A patch of protein surface that mixes greasy side chains with polar and charged ones poses a double problem: a binder has to cover the nonpolar atoms while leaving the polar groups either partnered or in water. The site considered here, on chloramphenicol acetyltransferase from Flavobacterium, was such a patch.

Target sequence: MKQQIDLENWNRKAHFHFFKTFEEPFFGVTAVVDIQNALRFAKEQNQSLFCTYLYCCLKAISEVSALNLRIEDSEVYQYPYSHASATILRPDGTFGFSYIPFYSDFLTFTVAAKQEIVRVQNTSGLFTRTFDEANLIHISTFPNLHFLALSHARKFSISDSCPKITFGKFEKTDNKIAMPVAVHVHHALADGRDVEHFFVAFQKNLNEL

Starting minibinder, 70 residues: NPKTLEELDLSNPEDRAEFVEAAKEFIASGEAPYKTVDEFLAAVKKGENLVFRHKGEPIVLANGKIYRHR

Computed backbone of the complex, before any changes:
Amino acid sequence: MKQQIDLENWNRKAHFHFFKTFEEPFFGVTAVVDIQNALRFAKEQNQSLFCTYLYCCLKAISEVSALNLRIEDSEVYQYPYSHASATILRPDGTFGFSYIPFYSDFLTFTVAAKQEIVRVQNTSGLFTRTFDEANLIHISTFPNLHFLALSHARKFSISDSCPKITFGKFEKTDNKIAMPVAVHVHHALADGRDVEHFFVAFQKNLNEL
Amino acid sequence: NPKTLEELDLSNPEDRAEFVEAAKEFIASGEAPYKTVDEFLAAVKKGENLVFRHKGEPIVLANGKIYRHR
């Protein structure tokens, strides 16, 4: 259940009002995570690697409260966790939006995620269904590029405050498997230390599979 | 208290009735991949994986088993 933030008494009140007026209010950080353990786990469990690290990512989001803040009708709401809207590539080269509900139970999440991915792959067009929950993380992938940095070329509508996360092509380096991850967040809601906490939590969740 | 995953046993009449009610509700929503409860039961026997909601909580078909969150 979401909770409205009391803006008058919020310690980030000044920061919120300052950053919400930016023409480009999102900032981005790109870093790598080690997915060696996630790859081992996915192979052992006969699970999708994507669904496995998406679970760890959304779980990490749920552990960083600022990444579950949203601007709705000029107010700020705190959600306990967020769902994923991942772009799903089809064989014809188009993509559609998915709406993958987050569940803290790994089995429930991976069944729900695979089910939604298959559903979108069997549809056409960009918007493939309605989804009643506003607390989304926008997920994209670069399956063939191990990017070093990423920027979004366009600003989104001012009403869109959802974090954006992009996963790149992983590569084996030394004794780990490095996957680039780009995180863009609305600066009225989150600061650099929140993104740092996310990366720490994400790596921890990947390692604890 | 946090909810936990609990197996439904189709040989138990109460568990079977719960699953049939949940399946009927999902079919009526227009979102289900099956048209009848019998097709749902057949999908379980085939080991098909599926998640849907019943009374706000997930029902999970996985690895030939049915689970509810309790």

Nothing was measured at the bench; all structures and all effects on binding were computed.

The target presented Leu107, Thr108, Val111, Ala112 and Gln115 on a helical stretch, beside the loop residues Pro101, Tyr103 and Asp105. The binder faced them mainly with its strands. Each mutant was built on the best design so far, called the reference, and compared with it.

The first mutation, N1S, changed a binder loop residue that had no lasting contact with the target. What it did, basically, was leave predicted binding as it was. Ser1 found no partner either, and the starting design remained the reference.

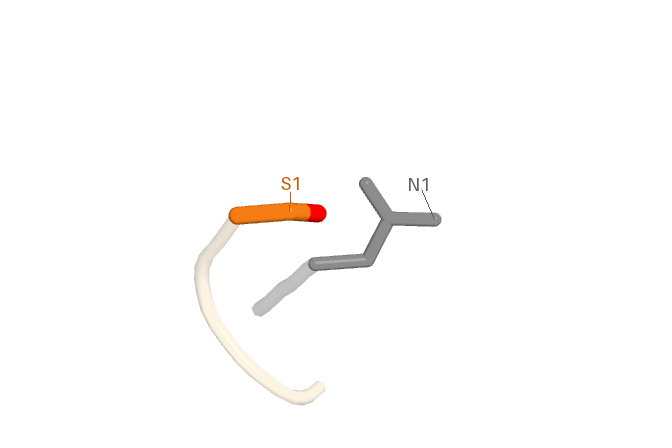
N1S, with the old side chain gray and the new one orange; target residues, blue in other close-ups, are too distant to be drawn. Dashes in these pictures mark polar contacts in a single prediction; a bond that most other predictions lack is treated as absent in the text.

V51S altered the binder's second strand, where Val51 lay against the target's Val111 and Ala112 and made a backbone hydrogen bond to Gln115. In the prediction, it left the binder holding the target far less tightly. The mutant could not be placed reliably on the target, though a small polar serine plausibly covered this nonpolar spot poorly.

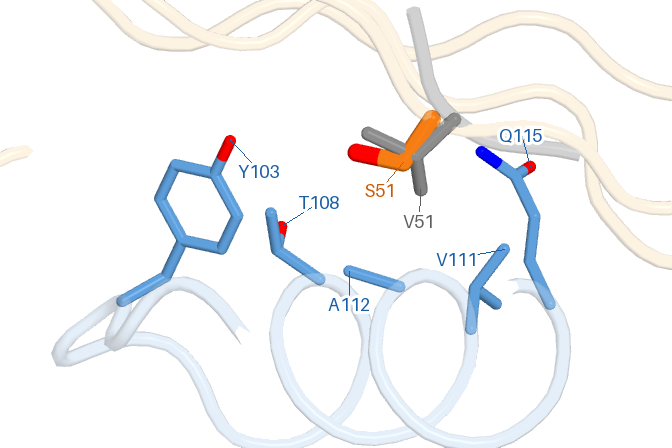
V51S, with the target's Tyr103, Thr108, Val111, Ala112 and Gln115.

L5F put an aromatic ring in the first strand, where Leu5 touched the target's Asp105 and Leu107. This variant was expected to bind much less tightly than the reference. No dependable bound arrangement emerged, so it was only a guess that the rigid ring was too bulky.

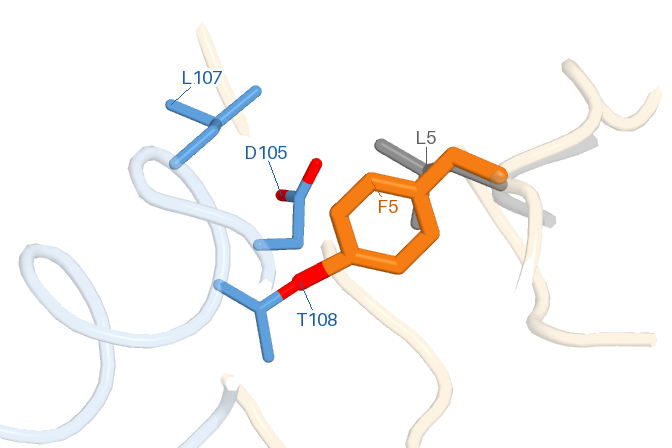
L5F, with the target's Asp105, Leu107 and Thr108.

V51L lengthened the side chain that rested on the target's Val111 and Ala112. Its computed effect was basically to leave binding unchanged, and it was not kept. Leu51 retained Ala112 and the backbone bond to Gln115 but exchanged Val111 for Tyr103, apparently an even trade.

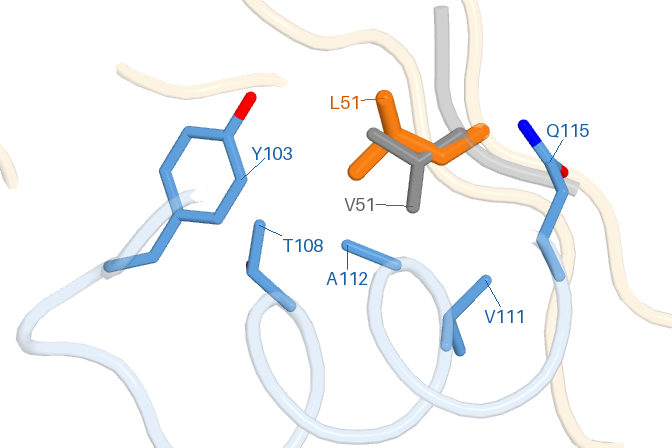
V51L, with the target's Tyr103, Thr108, Val111, Ala112 and Gln115.

L5K placed a positive charge where leucine had met the target's Asp105 and Leu107. The model had it gripping the target more tightly, and it became the reference. Lys5 gave up Leu107 but stayed against Asp105 and formed a salt bridge with it. A flexible, positively charged side chain probably suited this acidic neighbor better than leucine or phenylalanine did.

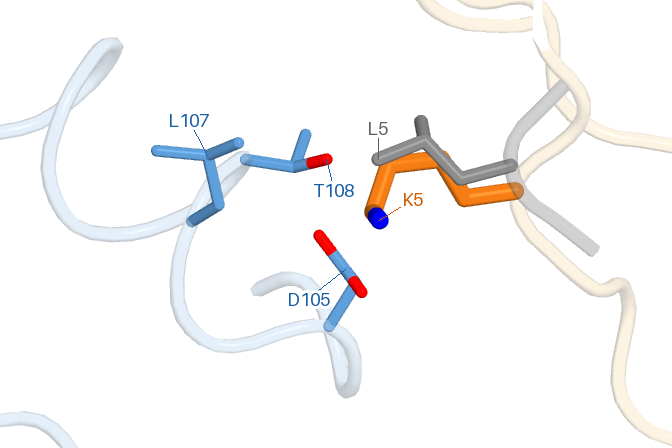
L5K, with the target's Asp105, Leu107 and Thr108.

K3R exchanged one basic residue for another at a loop position with no steady hold on the target. The variant was predicted to bind about as well as the reference and was set aside. Arg3 likewise stayed out of the interface.

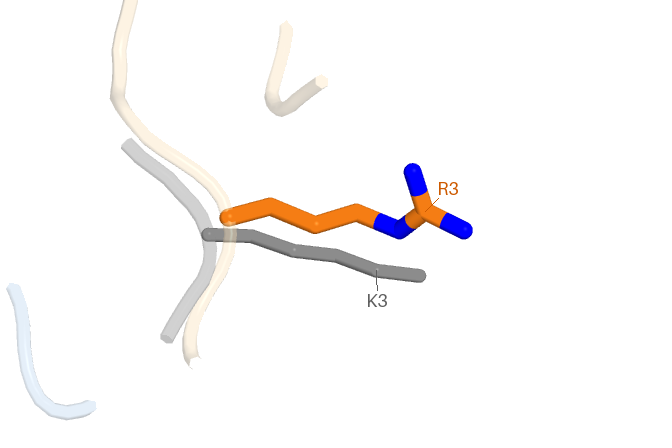
K3R, with no target residue near enough to be drawn.

V51W+H69T changed two positions together. Val51 had touched the target's Val111 and Ala112, while His69, in the fourth strand, had touched Asp105 and Thr108 and hydrogen-bonded to the latter. What the pair did was boost predicted binding, and both mutations were carried forward. Trp51 spread across the target's Pro101, Tyr103, Val111, Ala112 and Gln115, keeping the backbone bond and adding a hydrogen bond to Tyr103. Thr69 made no stable contact. The broad indole looked like the source of the gain, but this mutant alone could not separate the two changes.

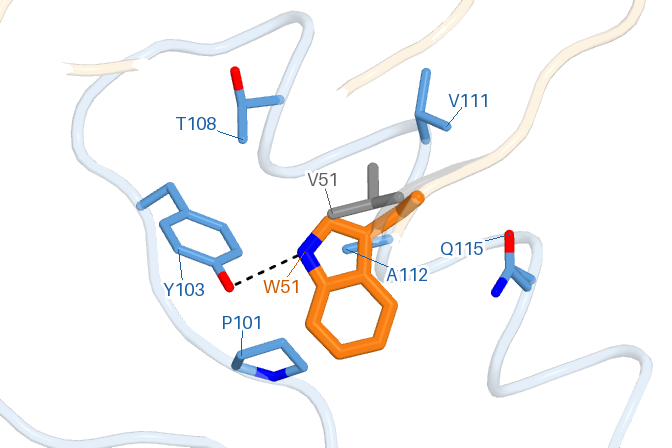
V51W, with the target's Pro101, Tyr103, Thr108, Val111, Ala112 and Gln115.

L50R replaced a second-strand leucine that only grazed the target's Val111 and Gln115. It left the binder with far weaker modelled binding and no trustworthy position on the target. Neighboring side chains in a strand point opposite ways, so Leu50 may have supported the binder's own core, where a charge would be costly.

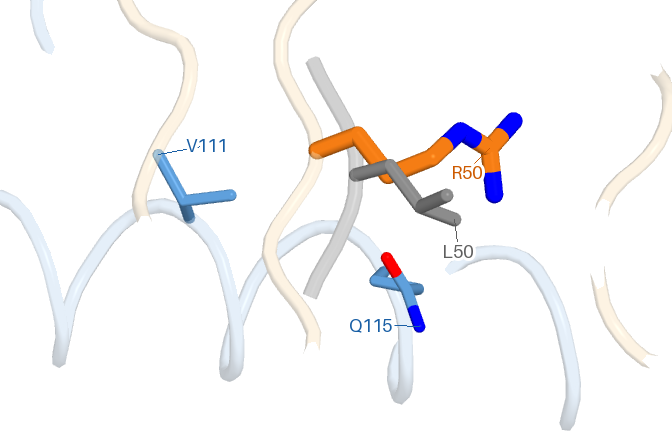
L50R, with the target's Val111 and Gln115.

W51Y substituted a smaller aromatic for the tryptophan that reached from the target's Pro101 to Gln115. This variant was expected to bind as well as the reference, which kept Trp51. Tyr51 no longer lay against Gln115 but preserved the other contacts and both hydrogen bonds, suggesting that either ring with a polar group could serve.

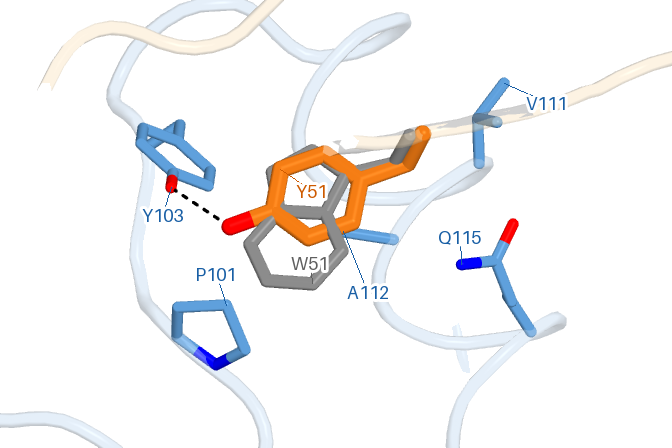
W51Y, with the target's Pro101, Tyr103, Val111, Ala112 and Gln115.

R53L removed a second-strand arginine that brushed the target's Pro101 and Tyr103. Its effect was to reduce predicted binding sharply. Leu53 kept only a faint contact with Tyr103, and the binder's Asn49 came away from the target's Val111. That remote loss hinted at a shift in how the strand was seated.

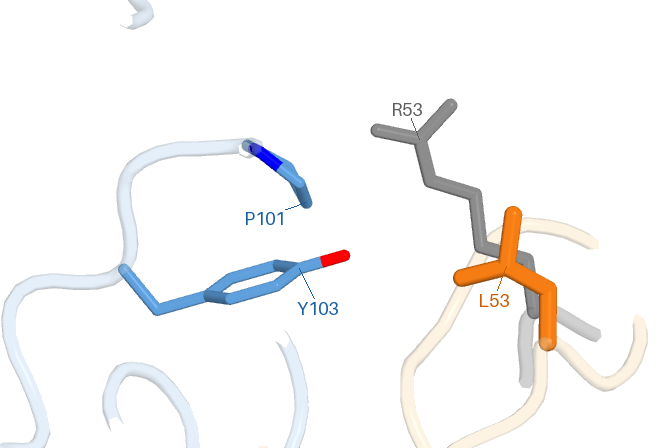
R53L, with the target's Pro101 and Tyr103.

N49F made a hydrophobic residue of the loop asparagine that leaned on the target's Val111. By the calculation, it left the binder attached far less tightly. Phe49 still touched Val111, so the contacts did not explain the drop.

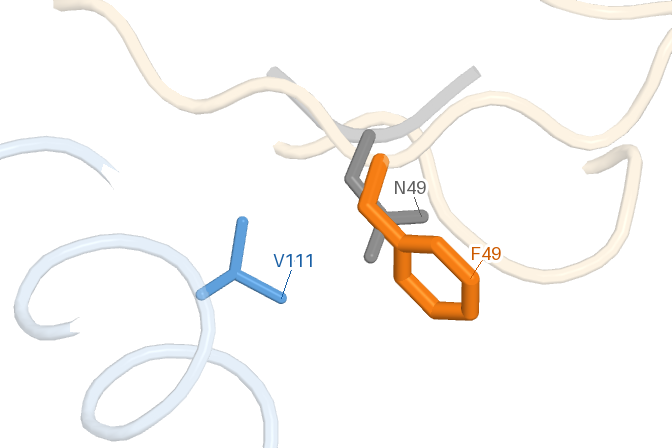
N49F, with the target's Val111.

N63T changed another loop asparagine, one in marginal contact with the target's Leu107. The variant was predicted to bind much more weakly than the reference. Thr63 lost that contact, which seemed too small a cause. Asparagine can adopt turn conformations that branched threonine resists, so the loop's shape may have suffered.

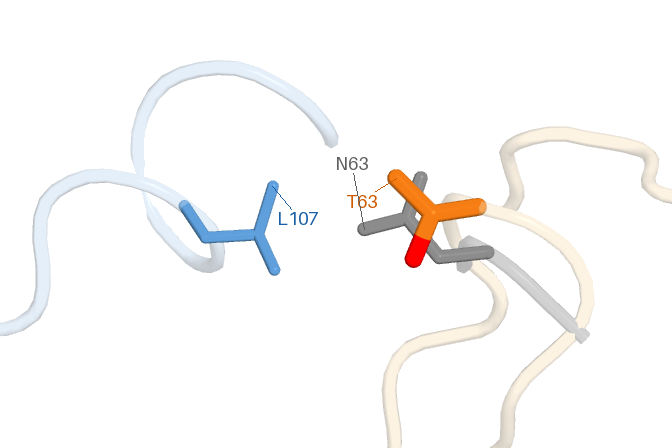
N63T, with the target's Leu107.

P58G removed the third-strand proline ring that sat against the target's Tyr103 and Thr108. What this did was cut computed binding severely. Gly58 merely skimmed Tyr103, and a new contact between the binder's Thr69 and the target's Thr108 did not compensate. Lost nonpolar surface and a looser backbone were both plausible causes.

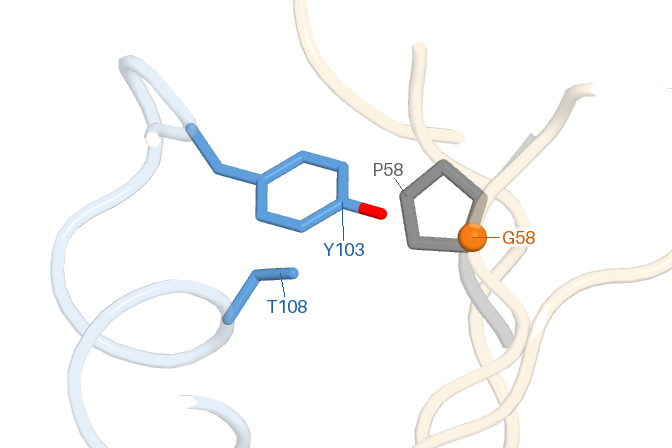
P58G, with the target's Tyr103 and Thr108.

L61M altered a third-strand residue that scarcely reached the target's Val111. It left the binder, as modelled, bound just as tightly, and it was not adopted. Met61 was equally peripheral, and one nonpolar side chain presumably stood in for the other.

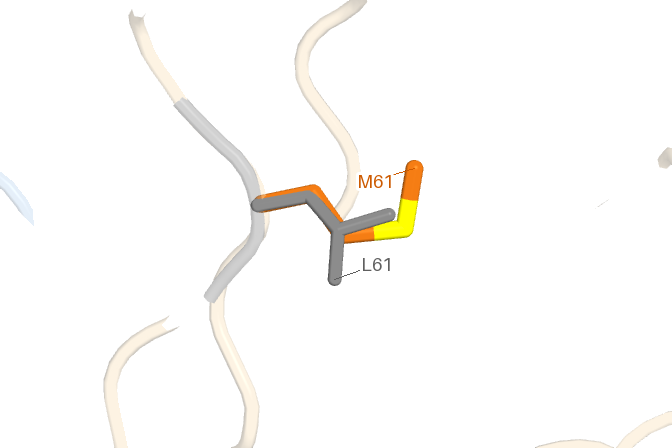
L61M, with no target residue near enough to be drawn.

W51V restored valine in place of the tryptophan that spanned the target's loop and helix, with Thr69 still present in the binder. This variant was expected to bind far less tightly than the reference. Val51 touched Tyr103, Thr108, Val111 and Ala112 and kept the backbone bond, but it lost the hydrogen bond to Tyr103 and the packing against Pro101 and Gln115. The comparison isolated position 51 and supported crediting tryptophan for the earlier gain.

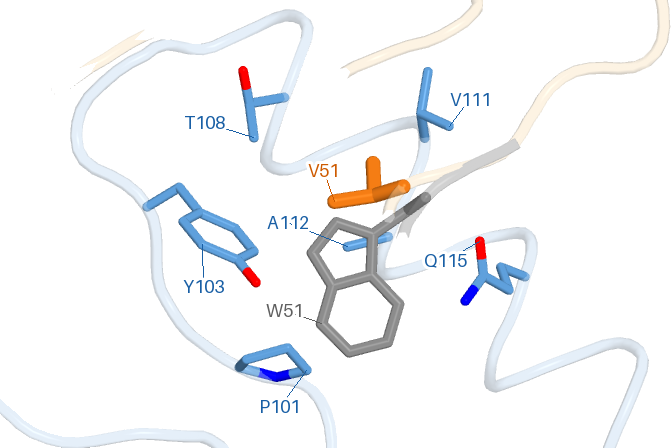
W51V, with the target's Pro101, Tyr103, Thr108, Val111, Ala112 and Gln115.

W51V+P58T combined that reversion with threonine in place of the proline lying on the target's Tyr103 and Thr108. Together they greatly reduced predicted binding. Val51 again lacked Pro101 and the hydrogen bond to Tyr103, while Thr58 held only Tyr103. Elsewhere, the binder's Lys5, Val60 and Tyr67 lost their packing against Asp105, Val111 and Leu107, respectively, suggesting a wider loosening. Because W51V was already damaging alone, the share due to P58T remained unknown.

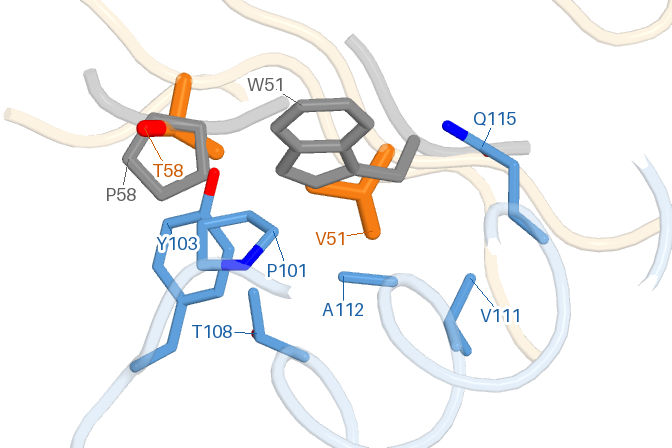
W51V+P58T, with the target's Pro101, Tyr103, Thr108, Val111, Ala112 and Gln115.

T69H returned histidine to the fourth strand, where threonine had no persistent target contact. In the prediction, it left the binder holding on more tightly, and it became the reference. His69 again lay against the target's Thr108 and hydrogen-bonded to it, probably because its longer side chain could bridge the gap. The earlier double mutant had apparently improved in spite of H69T, which showed the value of testing paired mutations separately.

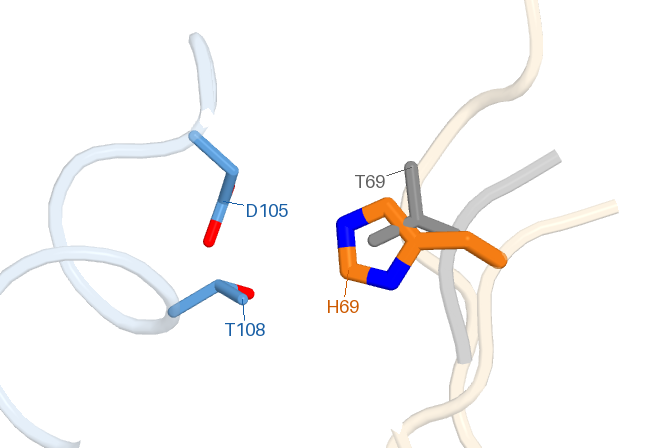
T69H, with the target's Asp105 and Thr108.

That mutant was the best design overall. It differed from the start only by L5K+V51W, yet it was predicted to bind far better, through a confidently modelled interface.

Final sequence: NPKTKEELDLSNPEDRAEFVEAAKEFIASGEAPYKTVDEFLAAVKKGENLWFRHKGEPIVLANGKIYRHR

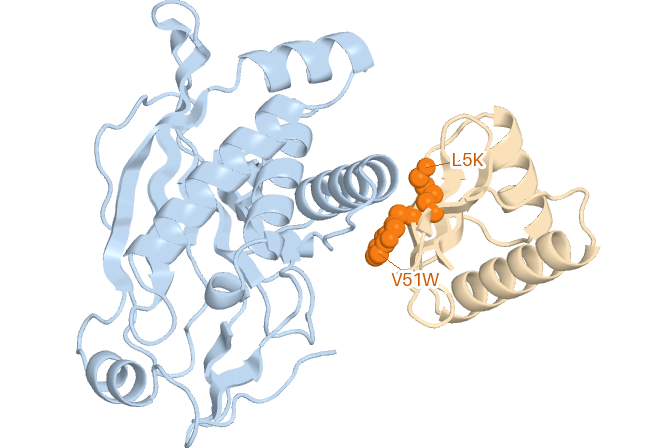
The final complex, with the target pale blue, the binder pale orange and the side chains changed by L5K+V51W as orange spheres.

Against this target, the predictions favored a large aromatic side chain able to hydrogen-bond at binder position 51, either tryptophan or tyrosine, covering the target's Pro101, Tyr103, Val111 and Ala112 while its backbone bonded to Gln115. They also favored lysine at position 5 to pair with Asp105, histidine at 69 to bond with Thr108, and proline at 58 against Tyr103 and Thr108. The binder's Val60, Ala62 and Tyr67 completed the cover over the target helix but were never varied.

The predictions argued against serine or a return to valine at 51, phenylalanine at 5 or 49, and glycine at 58. They also favored keeping the binder's Leu50, Arg53 and Asn63: each made only slight contact with the target, yet the one replacement tried at each was computed to be very costly.